Designing a helical minibinder against a DUF6916 domain protein

Target, a DUF6916 domain-containing protein from Alphaproteobacteria: MLLLKPEDFEAWVGKQVRVATIPHAVEVTLVEVKRANYVHDLRDPFSLFFESPLGVSLIDGNYEFDCGKGGPHVIAITQLKPQGDRRVYQAVFN

Starting binder, 89 residues in three helices: SRKELEELVEKAFEYLREYMKVLRKIGDPEALELVREMERAVSEFIKEQKRIKDDEEFERFAERVLNQYNFYAAKYLKYLDEKEEEESQ

Computed backbone of the complex, before any changes:
Amino acid sequence: MLLLKPEDFEAWVGKQVRVATIPHAVEVTLVEVKRANYVHDLRDPFSLFFESPLGVSLIDGNYEFDCGKGGPHVIAITQLKPQGDRRVYQAVFN
Amino acid sequence: SRKELEELVEKAFEYLREYMKVLRKIGDPEALELVREMERAVSEFIKEQKRIKDDEEFERFAERVLNQYNFYAAKYLKYLDEKEEEESQ
Repeated sequence: MLLLKPEDFEAWVGKQVRVATIPHAVEVTLVEVKRANYVHDLRDPFSLFFESPLGVSLIDGNYEFDCGKGGPHVIAITQLKPQGDRRVYQAVFN
Repeated sequence: SRKELEELVEKAFEYLREYMKVLRKIGDPEALELVREMERAVSEFIKEQKRIKDDEEFERFAERVLNQYNFYAAKYLKYLDEKEEEESQ
């Protein structure tokens, strides 16, 4: 749906999430749903944070994620600085 | 409704332009590259929007616009966080 809510993703926290990539799907872990005060009032803004092992790398862009109520969803992510042996990604819903 | 989606799309463009305004004021090469990306995206969306007559097609278009708005919001916030961290060091 166009205006997803943080509640739509909370059941997936801590779980592996399939991401439709070519030639094969990869898995990442949804590690956090974080409510935030971004500049916009469409809905309650929030972020999703995902992690992957270093051997999995998703460049910034849109991917189909198999998580969230009514999924799968096309979600835009950016890759943040790695944390130790993990790659970290953020999806912003503003 | 189609009108509500049109208003949402226009608001997304408005906020992208506000991000660009802040980035232009900072003016470093990374900020200006992000402005160029955002300008191109908005320009292409406006051209595409003019061709869409069907309400279902417009709904799919609006979803793409909002996804790209979220993408650029994420890149904007990432850039600002990185710049603030550099200034604190």

The site combined target strands, including N62, A76, T78 and V92, with loops bearing L2, H40, L42, D60 and the terminal N94. Binder helix 3 lay across the strands and supplied most of the interface, while helix 1 met the loops. Nothing here was measured: the structures were predicted, and every judgment about binding was inferred from them. A script chose the mutations, and each variant was built on and compared with the current lead, initially the starting binder.

1. E63Q+N70V changed two residues in helix 3. E63 had rested against target L2, while N70 had touched target V92 and hydrogen-bonded to the backbone of target N94. The variant scored far below the starting binder and was dropped. It could not be placed reliably on the target, so its contacts were unknown. A valine side chain cannot form hydrogen bonds, which offered one explanation, but E63Q may also have contributed.

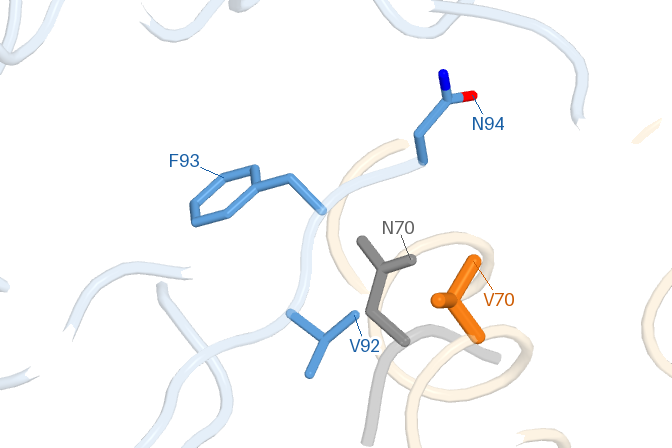
N70V beside target V92, F93 and N94, with the old side chain gray, the new one orange and target residues blue. Only one of the repeated predictions is pictured each time, with dashes for its possible hydrogen bonds; the description keeps to bonds found in a majority of the models.

2. Y15D+A74G replaced a helix 1 tyrosine that lay against target H40 and a helix 3 alanine that met target V92. The pair was predicted to be beneficial, and the variant became the current lead. D15 still contacted target H40, and G74 only grazed target T78 and V92. Aspartate may have suited the histidine, or losing a methyl group may have let helix 3 settle closer to the strands; the effects were not separated.

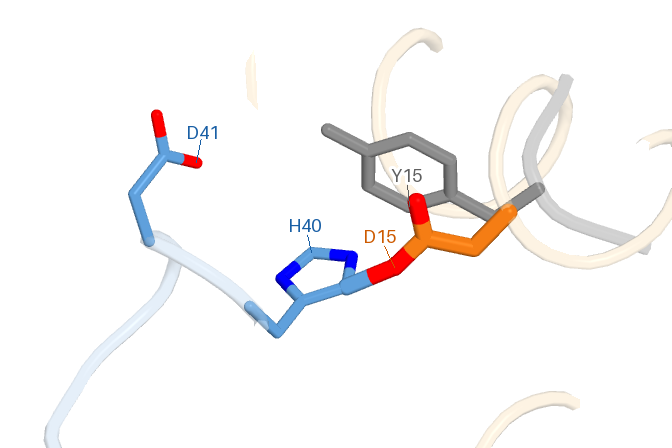
Y15D with target H40 and D41.

3. N67L exchanged a helix 3 asparagine, hydrogen-bonded to target N62, for a nonpolar residue of similar size. This variant scored far above the current lead and replaced it. L67 nestled among target M1, N62, V74, I75 and A76. That patch was largely hydrophobic, so covering it with an aliphatic side chain probably outweighed the lost hydrogen bond. Because the mutation came alone, the gain could be assigned to it.

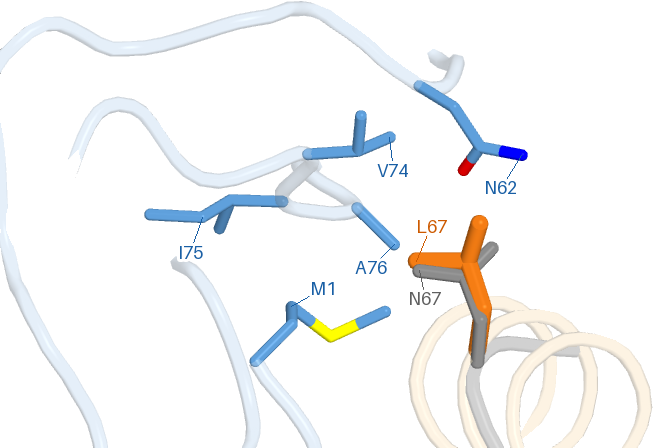
N67L among target M1, N62, V74, I75 and A76.

4. L67H+K78E altered that leucine, seated in the patch around target V74, and a lysine farther along helix 3. K78 had formed a salt bridge with target D60, hydrogen-bonded to the backbone of target Q79 and touched target L80. The combination was predicted to be strongly deleterious and was discarded. No dependable binding arrangement emerged. Plausibly, histidine was too polar for the patch and glutamate was repelled by target D60, although either change might have sufficed.

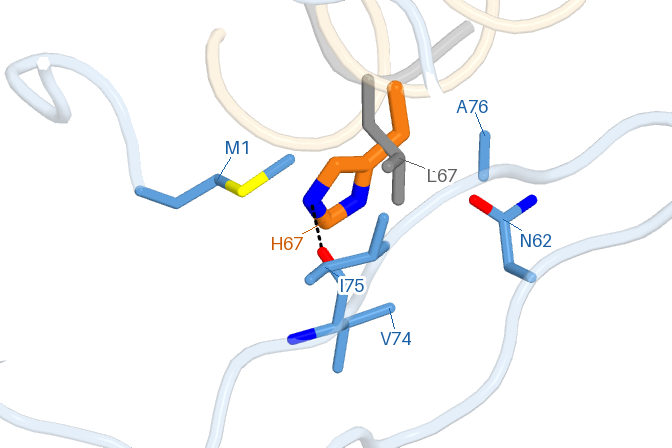
L67H with target M1, N62, V74, I75 and A76.

5. In L8I+L67K, the first mutation fell in helix 1, where L8 had contacted target L3, L42 and R43, and the second at the patch around target V74. The result scored far below the current lead. I8 merely brushed target L42, and K67 made little contact beyond grazing target V74 and A76. Binder Q68 lost its hydrogen bond to target N62, though binder D15 gained one to target H40. Both mutated sites loosened, probably through altered shape at one and the cost of burying charge at the other.

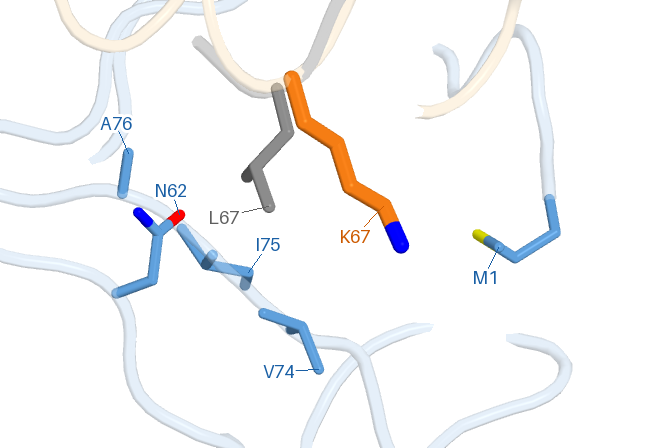
L67K with target M1, N62, V74, I75 and A76.

6. N70V+G74I put β-branched residues on successive turns of helix 3. N70 had lain against target V92 and F93 and bonded to the backbone of target N94; G74 had skimmed target T78 and V92. These mutations were predicted to be strongly deleterious, and the variant had no trustworthy placement. Isoleucine may have crowded the strands, and valine could not supply the hydrogen bond. N70V had now appeared in two heavy losses, which cast suspicion on it without isolating it.

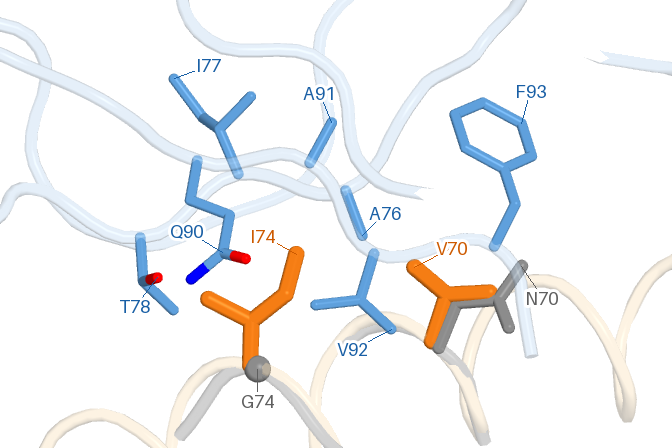
N70V+G74I overlaid on the earlier design's pose, with target A76, I77, T78, Q90, A91, V92 and F93.

7. Y19F removed only the hydroxyl from a helix 1 tyrosine that had hydrogen-bonded to target N94. It scored below the current lead. F19 had no persistent contact with the target, and binder L8 also lost touch with target L42. The hydroxyl therefore seemed to help tether helix 1, a job the aromatic ring could not do alone.

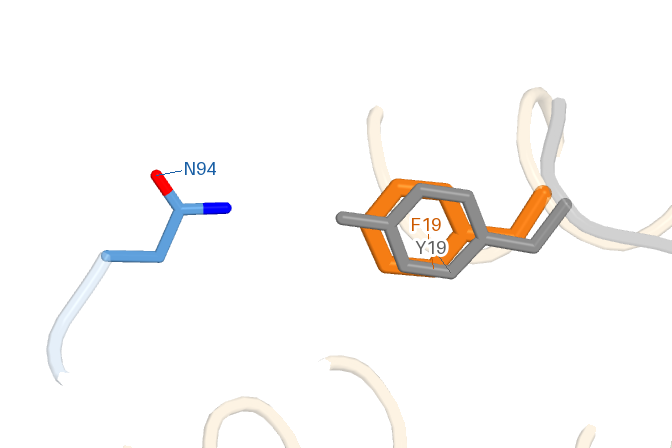
Y19F beside target N94.

8. L8Y+L67A enlarged the leucine facing target L3, L42 and R43 and shortened the one covering the patch around target V74. The variant scored far below the current lead. Y8 retained the same partners, whereas A67 no longer engaged the target consistently. Uncovering the patch was the likelier cause, suggesting that position 67 needed size as well as nonpolar character, although a cost from tyrosine could not be excluded.

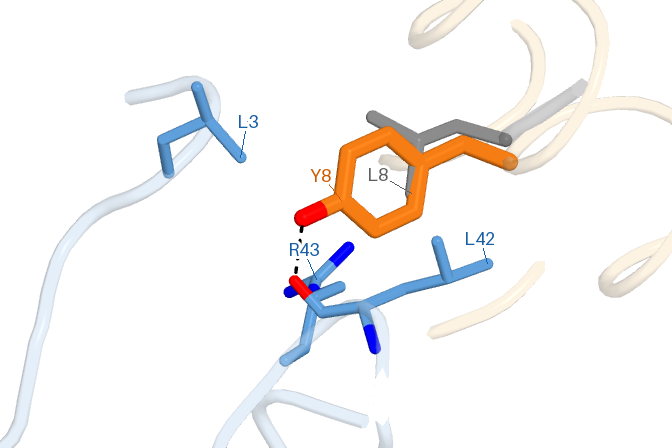
L8Y with target L3, L42 and R43.

9. L77V shortened a helix 3 residue that, in the current lead, had only a glancing contact with target V92. The mutation was predicted to be deleterious. V77 contacted target R43, while binder L8 lost its contact with target L42. A small shift in the binder's seating, or valine's poor helix propensity, may have outweighed the new contact.

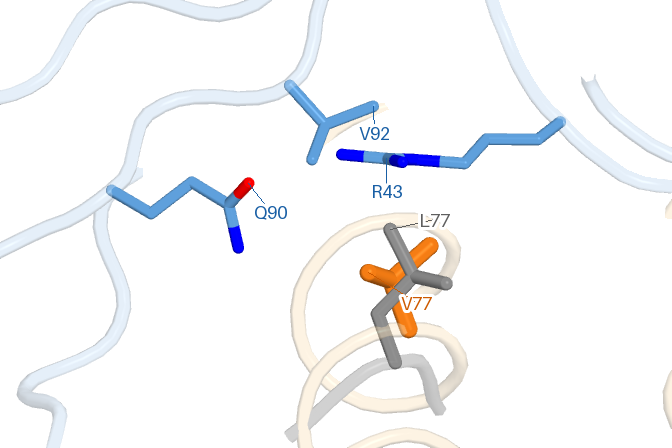
L77V with target R43, Q90 and V92.

10. E82P+E85Q changed the end of helix 3, where E82 had no lasting target partner and E85 had formed a salt bridge with target K81. This pair scored below the current lead. P82 likewise stayed out of the interface, and Q85 only brushed target K81. Losing the charge pair was a plausible cost, but so was proline, which lacks a backbone NH and can disrupt a helix without touching the target.

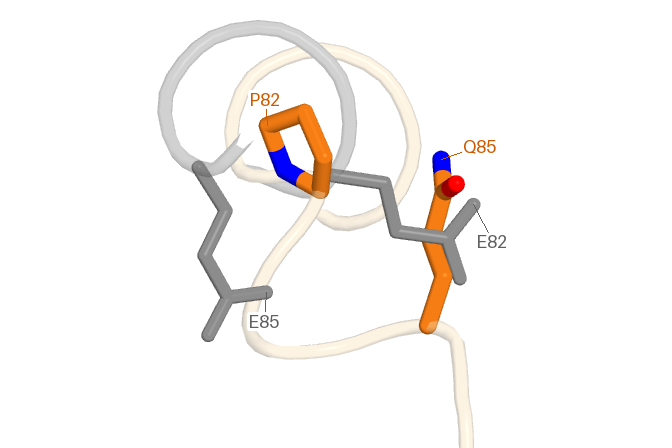
E82P+E85Q, with the old binder overlaid on the new pose and no target residue near enough to draw.

11. K78M substituted an uncharged chain of similar length for the lysine that engaged target D60, Q79 and L80. On its own, it was predicted to be strongly deleterious. M78 kept the contact with target L80 but lost both the salt bridge and the backbone hydrogen bond. Binder K75 paired with target D60 instead, without rescuing the variant. The charged, hydrogen-bonding tip thus appeared to matter specifically at position 78.

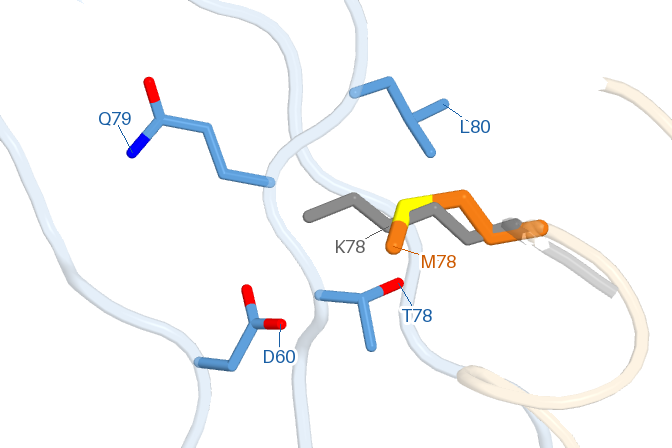
K78M with target D60, T78, Q79 and L80.

12. F71Q+K75E affected the middle of helix 3. The F71 ring had covered target D60, G61 and A76, and K75 had lightly touched target D60 and T78. The variant scored far below the current lead, and its position on the target was too uncertain to interpret. Removing a broad aromatic surface and placing a negative charge near target D60 were both reasonable explanations.

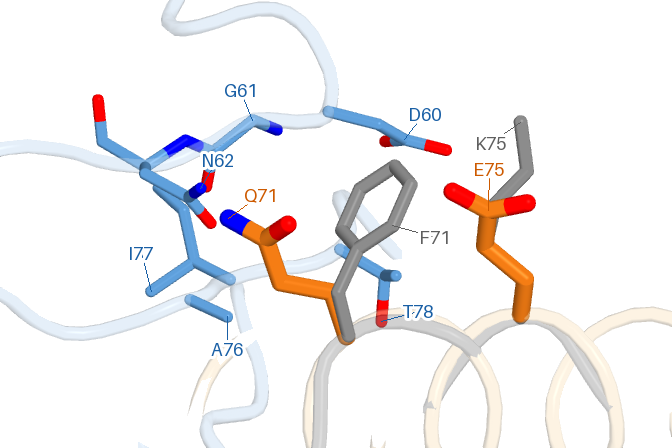
F71Q+K75E overlaid on the earlier design's pose, with target D60, G61, N62, A76, I77 and T78.

13. L77Q+K78R changed adjacent residues: the leucine that grazed target V92 and the lysine that reached target D60, Q79 and L80. Scoring above the current lead, the variant took its place. Q77 lightly touched target Q90. R78 preserved the salt bridge, the backbone hydrogen bond and the contact with target L80, and also lay against target T78. Arginine's broad guanidinium group probably added surface while keeping the charge, although Q77 may have shared in the gain.

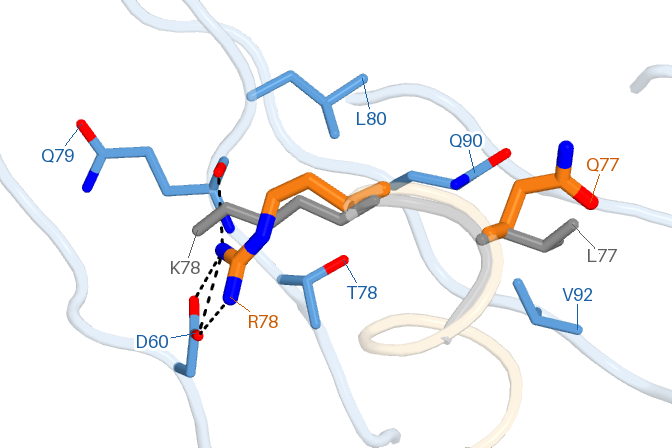
L77Q+K78R with target D60, T78, Q79, L80, Q90 and V92.

14. K11S+L67I trimmed a helix 1 lysine resting on target H40 and replaced the leucine at the target V74 patch with its isomer. The pair was predicted to be neutral and was not kept. S11 just reached target R43, and I67 contacted only target N62 and V74. Binder L8 lost target R43, and binder N70 lost a hydrogen bond to the backbone of target V92. The thinner interface did not explain the unchanged outcome.

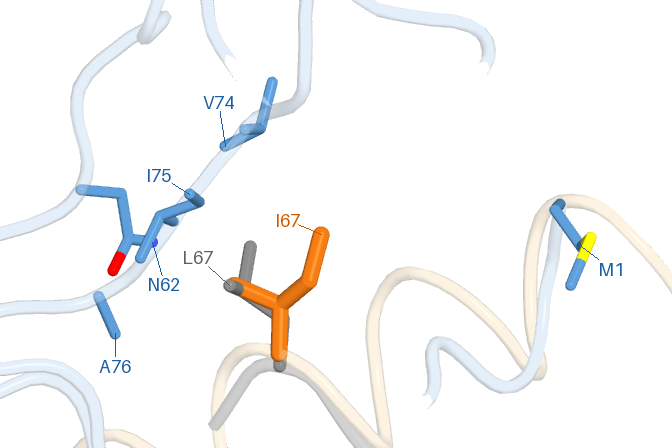
L67I, from K11S+L67I, with target M1, N62, V74, I75 and A76.

15. E59L+L67I combined the same change at the patch with a mutation early in helix 3, where E59 had skimmed target L2. It scored about level with the current lead, which was retained. L59 still only skimmed target L2, I67 kept just target V74, and binder L8 again lost target R43. Position 59 was perhaps too peripheral for a leucine to bury useful surface.

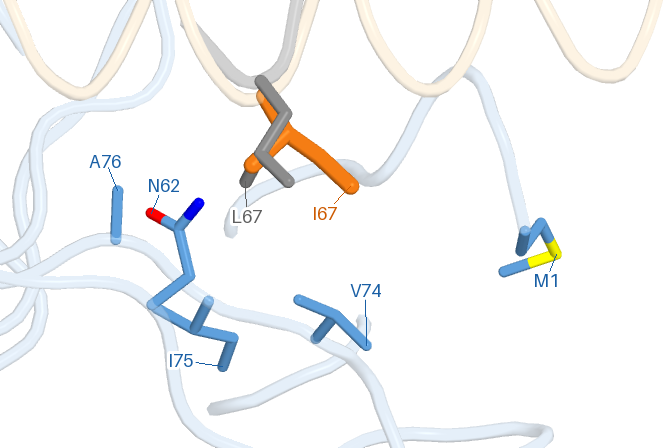
L67I, from E59L+L67I, with target M1, N62, V74, I75 and A76.

16. V42I+K47R made two conservative changes in helix 2, at residues with no sustained target contact. They were predicted to be neutral and were not carried forward. Neither I42 nor R47 engaged the target, consistent with helix 2 serving as a scaffold for the other two.

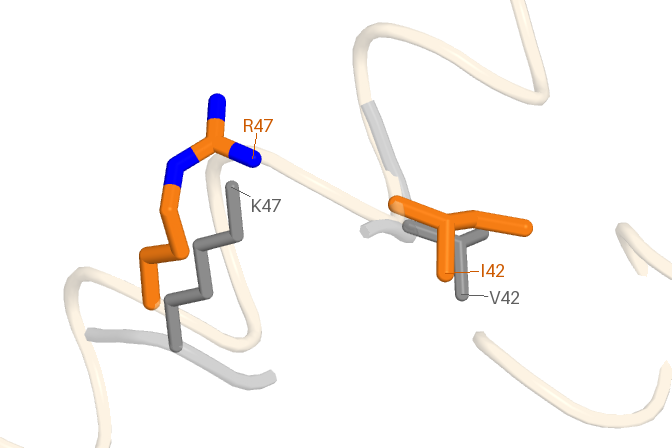
V42I+K47R, with no target residue near enough to draw.

17. L67I alone changed the leucine that touched target M1, N62, V74, I75 and A76. The variant scored about the same as the current lead and did not replace it. I67 held only target V74, while binder L8 gained a contact with target L3 and binder Q77 a hydrogen bond to target Q90. Those gains may have compensated, but all three L67I variants suggested that a bulky aliphatic group against target V74 mattered more than leucine's exact footprint.

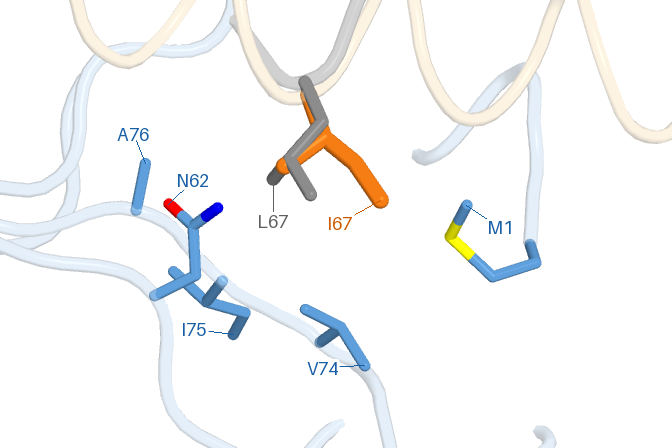
L67I with target M1, N62, V74, I75 and A76.

18. E63A+E85H removed two acidic side chains from helix 3, one lying against target L2 and the other paired with target K81. The combination was predicted to be neutral, leaving the current lead in place. A63 scarcely reached target L2, and H85 had no stable partner. Binder L8 gained target L3, while binder L67 lost target M1. The salt bridge therefore looked dispensable, hinting that proline had caused the loss in variant 10, although the backgrounds and substitutions differed.

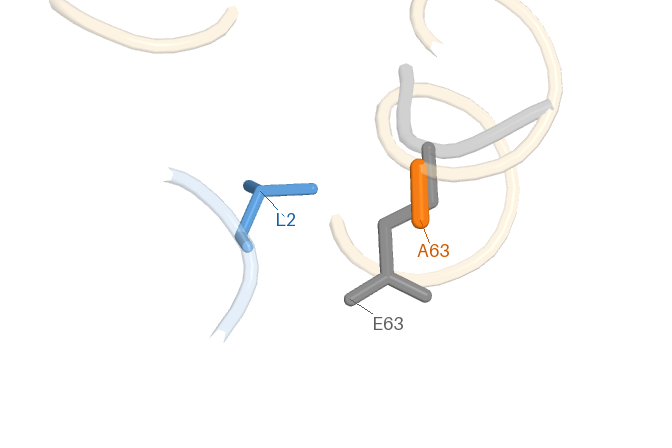
E63A beside target L2.

The best design overall was variant 13, which carried Y15D+N67L+A74G+L77Q+K78R. It scored far above the starting binder, and its interface was predicted with confidence.

Final sequence: SRKELEELVEKAFEDLREYMKVLRKIGDPEALELVREMERAVSEFIKEQKRIKDDEEFERFAERVLLQYNFYAGKYQRYLDEKEEEESQ

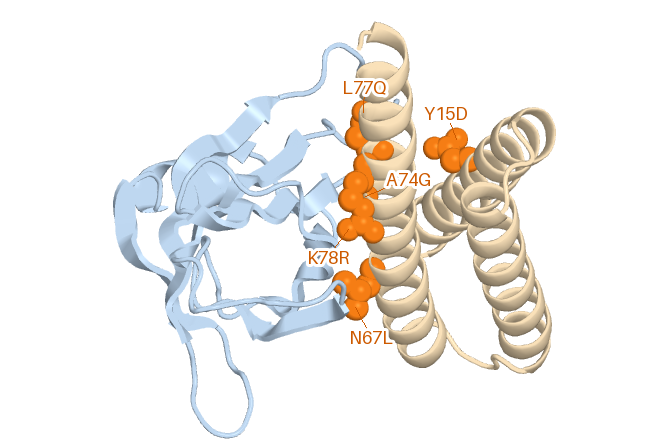
The whole final complex, with the target pale blue, the binder pale orange and side chains that differ from the start as orange spheres.

The predictions favored a binder that laid helix 3 across the target strands with two anchors, each supported by a single-mutation variant. Position 67 called for a sizeable aliphatic residue, leucine or isoleucine, against the patch around target V74. Position 78 called for a long, positively charged side chain, arginine or lysine, that could reach both target D60 and the backbone of target Q79. On helix 1, the predictions also favored Y19, whose hydroxyl bonded to target N94.

Evidence between the anchors came only from paired mutations. It favored keeping binder N70 for hydrogen bonding to the target backbone, aromatic F71 over target G61 and A76, and a small residue at 74. The changes to avoid were polar, charged or very small residues at 67, loss of the positive charge at 78, loss of the hydroxyl at 19 and valine at 77, and probably also acidic residues near target D60 and proline within helix 3. Binder positions 11, 42, 47, 59, 63 and 85 each accepted a substitution with little net change in predicted binding.